Mutational analysis of a nanobody against an XRE-family helix-turn-helix domain

The target was the XRE-family helix-turn-helix domain of a DNA-binding transcriptional regulator from Tissierellia.

Target sequence: MEKIKLGQTIKKYRIKKGITIRELSQTTSISTGFIGDIEANRSRPSYENLVKLVQALDIPIEDIFTTNK

Starting nanobody, numbered sequentially along the chain: QWQLVESGGGLVQAGGSLRLSCTASGFTSSMDNAGWYRQTAGNEREWVAFILSETIRSYADSVKGRFTISRDNAKNTVYLQMNSLKPEDTAVYYCAALDLSTQSLSWGQGTPVTVSS

The two are predicted to dock like this:
Amino acid sequence: MEKIKLGQTIKKYRIKKGITIRELSQTTSISTGFIGDIEANRSRPSYENLVKLVQALDIPIEDIFTTNK
Amino acid sequence: QWQLVESGGGLVQAGGSLRLSCTASGFTSSMDNAGWYRQTAGNEREWVAFILSETIRSYADSVKGRFTISRDNAKNTVYLQMNSLKPEDTAVYYCAALDLSTQSLSWGQGTPVTVSS
């Protein structure tokens, strides 16, 4: 079983898009605290929240399946 | 812990079609986030297709327009419809699923596909 880098990937694409956690929160309706926790791997997004984050950040979904290295 | 079981592989002539299936068995959650990889001898597994939602799917360039990933959540199953098959599609195809609760990727044991000319 291989661990993925979900929080790191979300943070990478948020920074690449040049938006704040607050701006991402407004777009996705996910609280700023929860986004911070997701990016730090302290919390796990639901399937629905993952879809919102992928859409808002234009994350290539193959990068979601990236494993730890 | 859940187990992934692939089926539908086999021998097919070039230009033909196969439909691969991957079913999650045991007490696992649904197959919301799944994909397919393939591997030839002596090479690393290569990404083929992923599905995140009904509207979010991604394909490797080498299979775009020929392969379609879909899922049936009622059956806990993900499909790969492979059309217009070429000899270079010959590989062992692996199902992979993302478990969001553990943030880990699980693999099936693989189903071999051979495309003859």

All structures and binding effects described here were computed and would need to be confirmed by experiment.

The first design, L52W/S53F in CDR2, appeared detrimental to predicted binding, and the starting nanobody remained the incumbent. Its L52 lay against target L50, V51, V54 and I61 and made a backbone hydrogen bond to target Y47. The mutant could not be placed reliably, perhaps because two aromatic rings were too bulky for this helical surface.

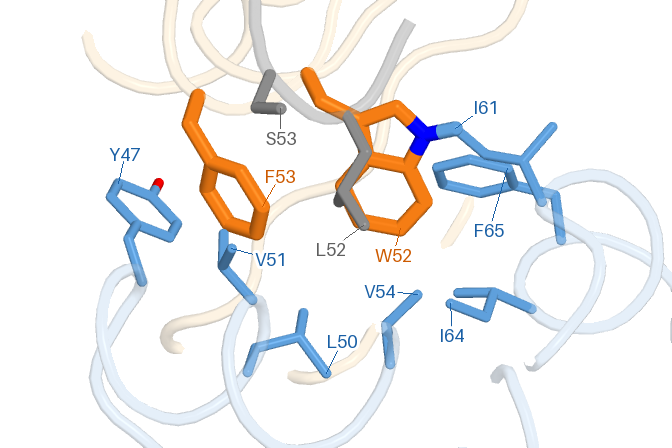
L52W/S53F near target Y47, L50, V51, V54 and I61, with old side chains in gray, new ones in orange and target residues in blue. Each close-up shows one of several predicted models, with close polar atoms joined by dashes; some don't hold up in repeat predictions, and the text doesn't count them.

With D32A/T102D, the binder was expected to bind about as avidly as the incumbent, which was kept. In CDR1, A32 rested on target Y47, which the aspartate had only grazed. In CDR3, D102 preserved the backbone hydrogen bond to target K3, an interaction that need not depend on the side chain.

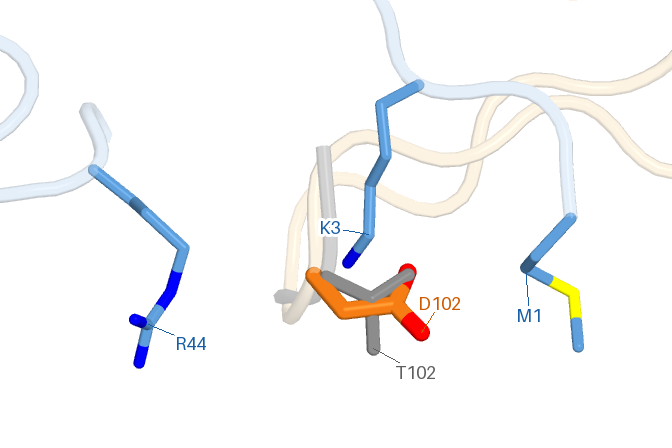
T102D beside target M1, K3 and R44.

F50S/S53N/L98P was a probable impairment and was dropped. F50 in CDR2 had covered target I61, E62 and F65, while L98 in CDR3 had spanned target I4 and F65. No dependable complex emerged for the mutant. Loss of these hydrophobic side chains was a plausible cause, although proline might also have distorted CDR3.

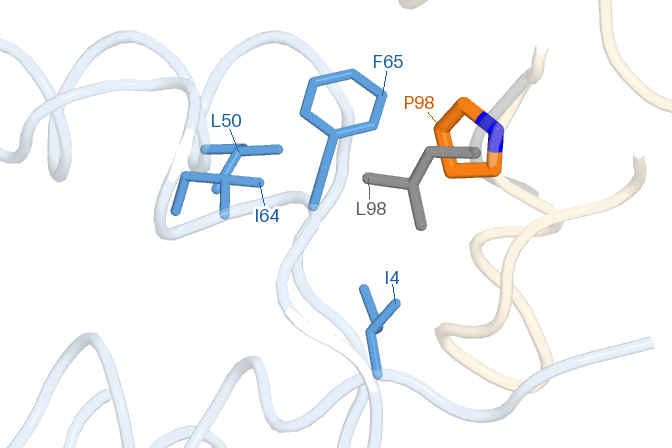
L98P, laid onto the earlier design's pose, near target I4, L50, I64 and F65.

L52T/L100Q/T102W appeared to weaken modelled binding and was discarded. Its position on the target was uncertain. In the incumbent, L100 of CDR3 met target Y47 and L50, adjoining the patch occupied by binder L52, so making both leucines polar may have left this surface poorly covered.

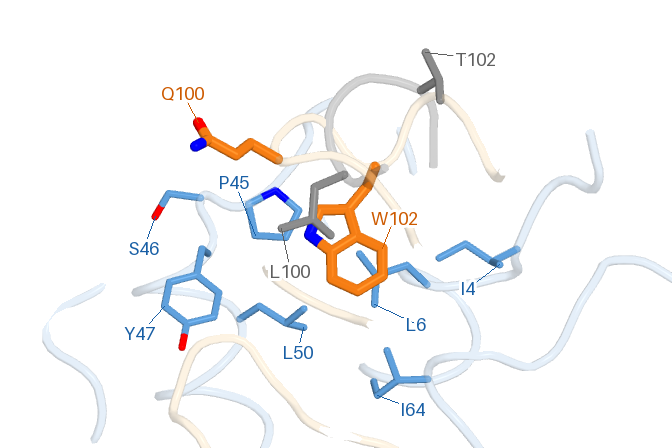
T102W and L100Q, laid onto the earlier design's pose, near target I4, L6, Y47 and L50.

The binder carrying N33V/S58K/S104L was predicted to bind far more avidly and became the incumbent. In CDR1, N33 had touched target Y47, whereas V33 met target F65, a natural partner for a nonpolar side chain. In CDR2, K58 traded the serine's contact with target I61 for a salt bridge to E62. In CDR3, L104 offered more hydrophobic surface to the same target neighbours, M1 and K3. Binder L52 and A96 also gained packing on target Y47 and F65, respectively, although binder T102 and W107 lost hydrogen bonds. Improved nonpolar packing may have explained the gain, but no single mutation could be credited.

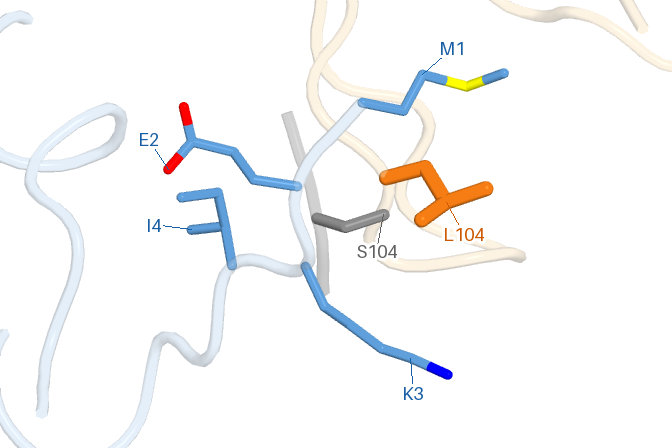
S104L alongside target M1, E2, K3 and I4.

S53W/A96I/Q103D probably made no difference to predicted binding and was not retained. W53, unlike the serine, packed against and hydrogen bonded to target Y47. In CDR3, I96 stayed on target F65 and D103 added a salt bridge to target R44. However, binder L52 and framework R71 lost their hydrogen bonds to Y47, which may have cancelled the gains.

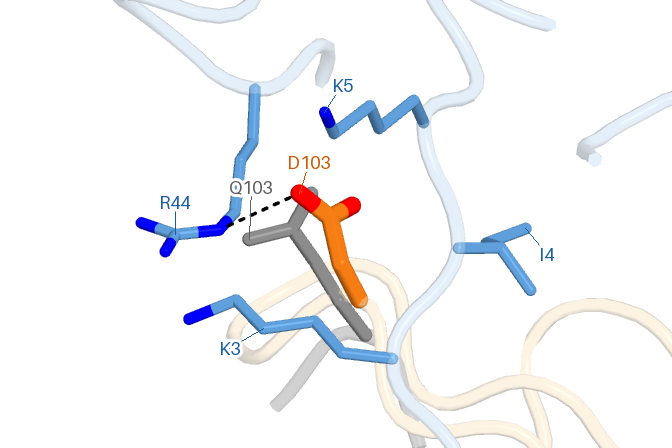
Q103D with target K3, I4, K5 and R44.

F50I/A96L/L105D appeared harmful to computed binding and was set aside. Binder positions 50 and 96 kept their partners. In CDR3, D105 formed a salt bridge to target K69 but gave up the leucine's packing on target E2 and F65 and its main-chain hydrogen bond with E2. The new charge pair may have been poor compensation.

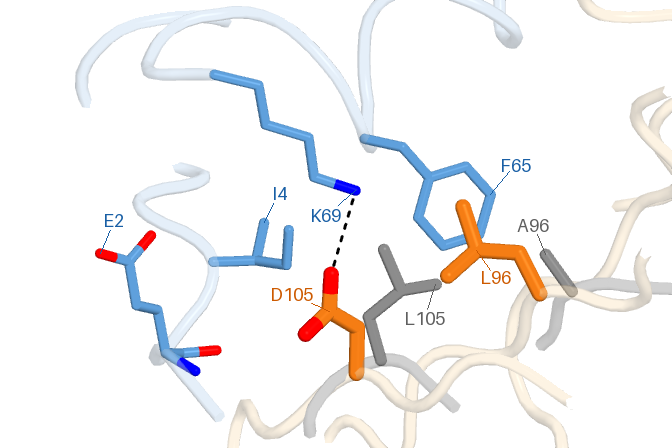
L105D and A96L near target E2, I4, F65 and K69.

The V33W/A34Y/A96L design was expected to bind far less avidly than the incumbent and went no further. W33 reached beyond target F65 to Y47, L50 and I64, while the contacts of binder positions 34 and 96 changed little. Binder L52, however, lost its packing on target Y47 and V51, suggesting that the added bulk displaced a well-seated neighbour.

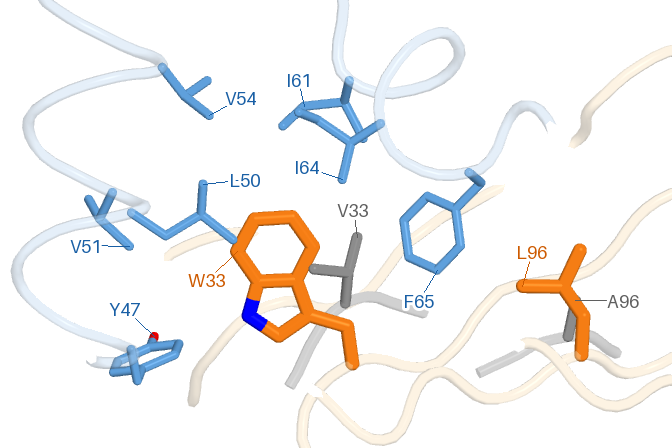
V33W and A96L among target Y47, L50, I64 and F65.

For L105K, the prediction was a probable draw, and the incumbent stood. The lysine kept the main-chain hydrogen bond with target E2 and the packing on E2, I4 and F65, adding a salt bridge to E2 and a hydrogen bond to the F65 backbone. Its aliphatic stem seemingly substituted for leucine, while the polar contacts may only have repaid the cost of shedding water.

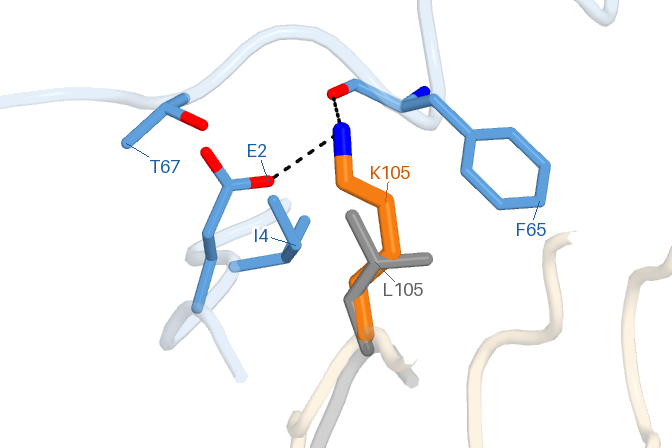
L105K beside target E2, I4, F65 and T67.

K58S/Q103E appeared beneficial to predicted binding and was carried forward. The restored S58 exchanged the salt bridge to target E62 for a hydrogen bond and regained contact with target I61. E103 retained the glutamine's main-chain hydrogen bond with target I4 and its packing on target K3 and R44, and added a salt bridge to K5. Framework Y37 also came against target F65. An acid plausibly suited these basic loops, though the two mutations were not tested separately.

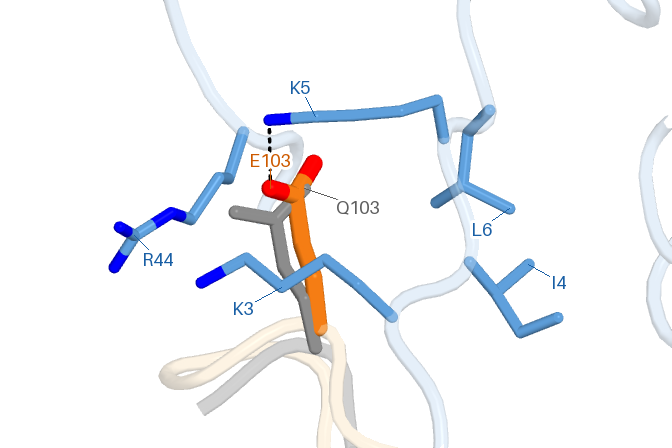
Q103E among target K3, I4, K5, L6 and R44.

With L52Q/L100F/E103T, the binder was predicted to bind much less avidly than the new incumbent, which was retained. The mutant had no trustworthy binding orientation. It put a polar amide where L52 had faced nonpolar helices and removed the charge paired with target K5. Either change, or the larger ring at binder position 100, could have contributed.

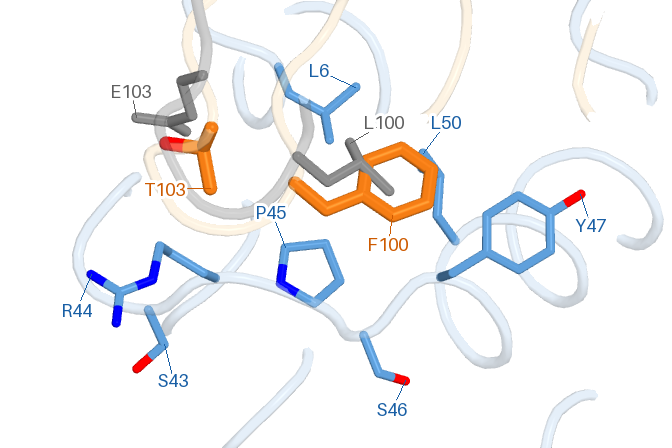
L100F and E103T near target L6, R44, Y47 and L50.

A97I/T102D was rejected as a probable severe impairment. In CDR3, A97 had only brushed target F65, and I97 made no consistent contact. D102 kept a backbone hydrogen bond to target K3, and binder I56 lost contact with target V54. These small changes did not explain so large an effect. The earlier tolerance of T102D, in a different combination, cast suspicion on A97I without isolating it.

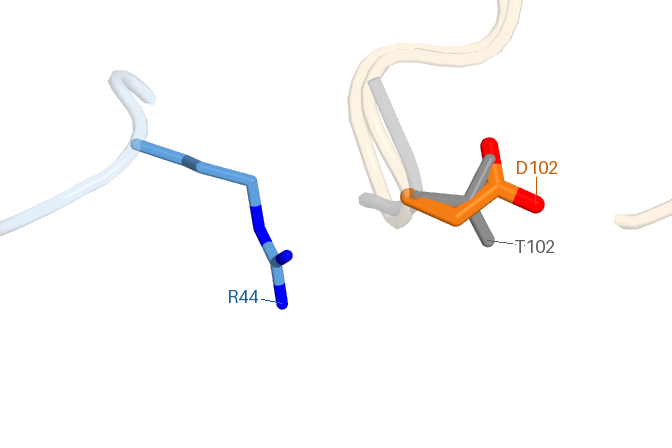
T102D shown with target R44.

A34R in CDR1 appeared detrimental to modelled binding, so alanine was kept. Both side chains scarcely reached target F65, and the mutant even gained contacts elsewhere, including one between binder M31 and target Y47. The contacts therefore gave no explanation, though a long, charged side chain may have fitted poorly within the nanobody itself.

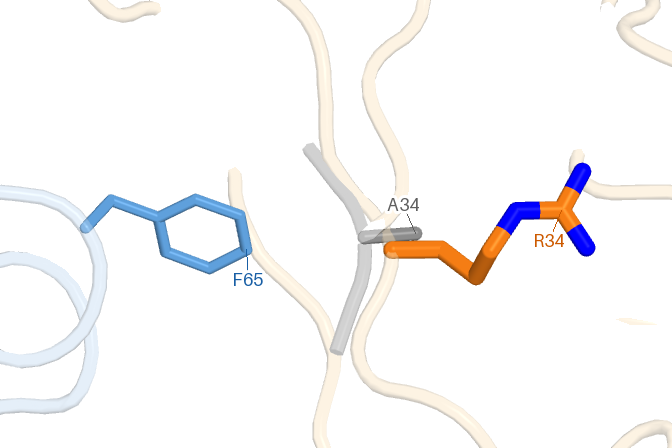
A34R shown with target F65.

The V33P/S58K binder was expected to bind far less avidly and was not adopted. P33 touched target L50 as well as F65, and K58 again formed a salt bridge to target E62. Meanwhile binder L52 lost packing on target Y47 and I61, and binder Y37 left F65. Since K58 had been part of an earlier large improvement, distortion by proline was a reasonable but unproven explanation.

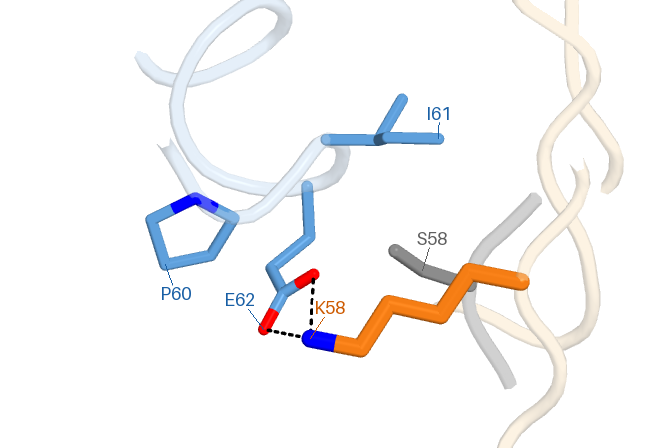
S58K next to target P60, I61 and E62.

S58R was probably neutral for predicted affinity, and serine remained. The arginine kept the contact with target I61 and replaced the hydrogen bond to target E62 with a salt bridge. This isolated change suggested that pairing a charge with E62 offered little over a small polar residue.

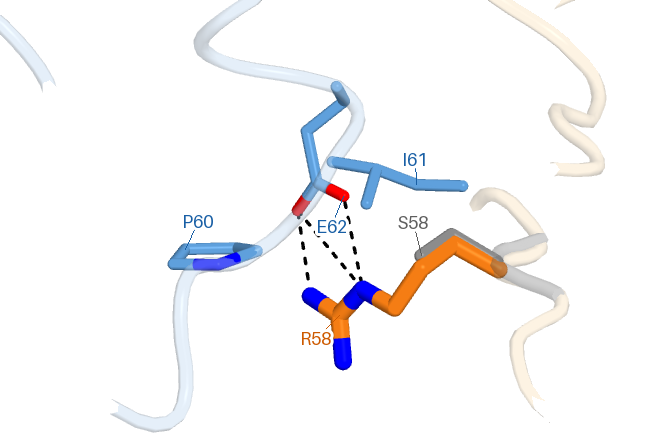
S58R next to target P60, I61 and E62.

I56V/S58F/L100W appeared strongly detrimental to computed binding and was discarded. In CDR2, I56 had spanned target V54, Q55 and I61, whereas V56 met only V51, and F58 lacked the hydrogen bond to target E62. W100 added contacts with target L6 and R44, but binder L52 lost both its packing and its hydrogen bond with target Y47. Together the mutations may have shifted CDR2 out of its preferred position.

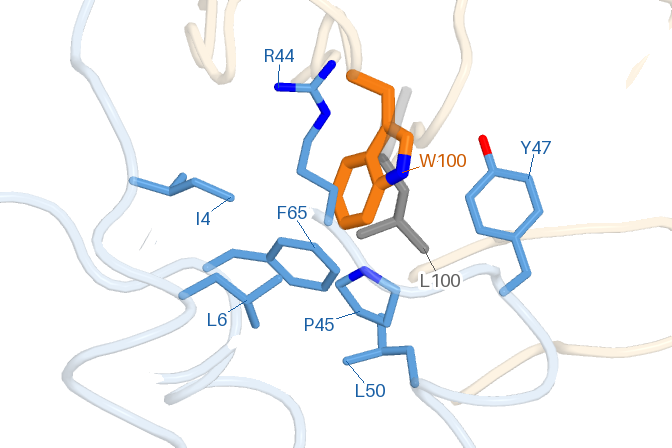
L100W among target L6, R44, Y47 and L50.

With D32E/L52W/E103R, the binder was predicted to bind far less avidly, leaving the incumbent in place. No reliable arrangement of the complex was obtained. Tryptophan may have overfilled the site of binder L52, and R103 would have brought a positive charge toward target K3, K5 and R44. The part played by D32E, at the edge of target Y47, was unknown.

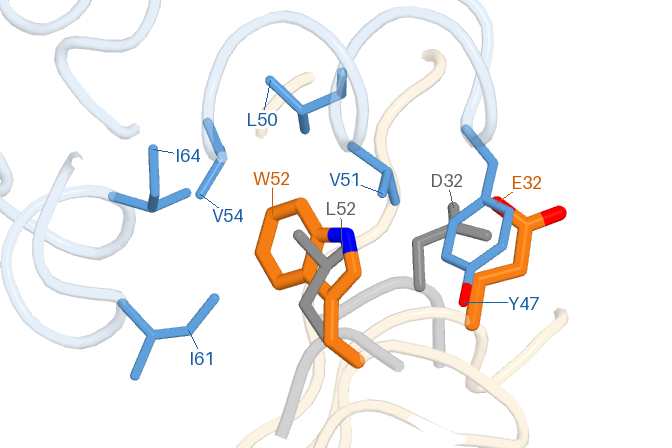
L52W and D32E near target Y47, L50, V51, V54 and I61.

F50M was a probable improvement and became the incumbent. The methionine contacted the same target residues as the phenylalanine, namely I61, E62 and F65. The predicted gain belonged to this mutation alone, but the contacts did not account for it. A flexible thioether side chain may have fitted the surface more closely than a rigid ring.

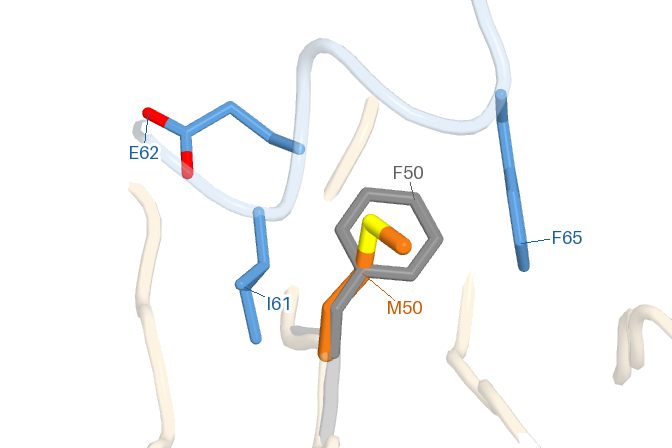
F50M against target I61, E62 and F65.

This last design was the best overall. It differed from the start by N33V/F50M/Q103E/S104L, ranked far above it in predicted binding, and had a confidently modelled interface.

Final sequence: QWQLVESGGGLVQAGGSLRLSCTASGFTSSMDVAGWYRQTAGNEREWVAMILSETIRSYADSVKGRFTISRDNAKNTVYLQMNSLKPEDTAVYYCAALDLSTELLSWGQGTPVTVSS

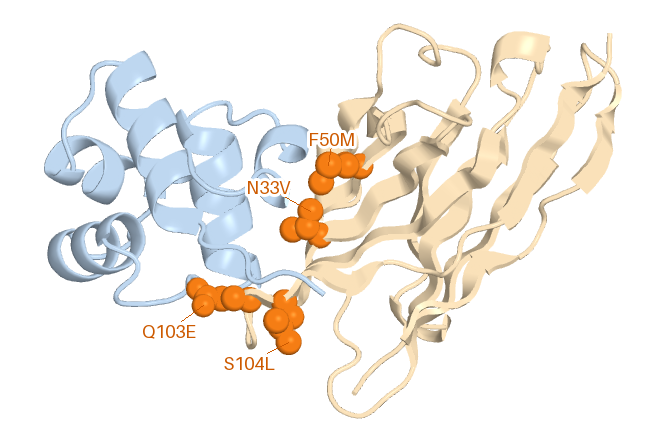
The whole final complex, with the target in pale blue, the binder in pale orange and side chains that differ from the start as orange spheres.

Against the target's helices, the predictions favoured medium-sized nonpolar side chains. Binder M50, L52, I56 and L100 covered the surface formed by target Y47, L50, V51, V54 and I61, while binder V33, Y37, M50, A96 and L98 surrounded target F65. Target Y47 also made hydrogen bonds with binder L52 and R71. Along the target's N-terminal loop, the favoured CDR3 made main-chain hydrogen bonds through positions 103 and 105, with an acid at 103 near target K5, leucine at 104, and leucine or lysine at 105. At binder position 58, serine and arginine served about equally well opposite target E62.

The predictions disfavoured every design that replaced binder L52 or L100, enlarged A34 or A97, or introduced proline at 33 or 98, although among these changes only A34R was tested alone. Additional bulk or salt bridges did not reliably help, and designs that gained contacts while loosening the hold of binder L52 on target Y47 never came out ahead.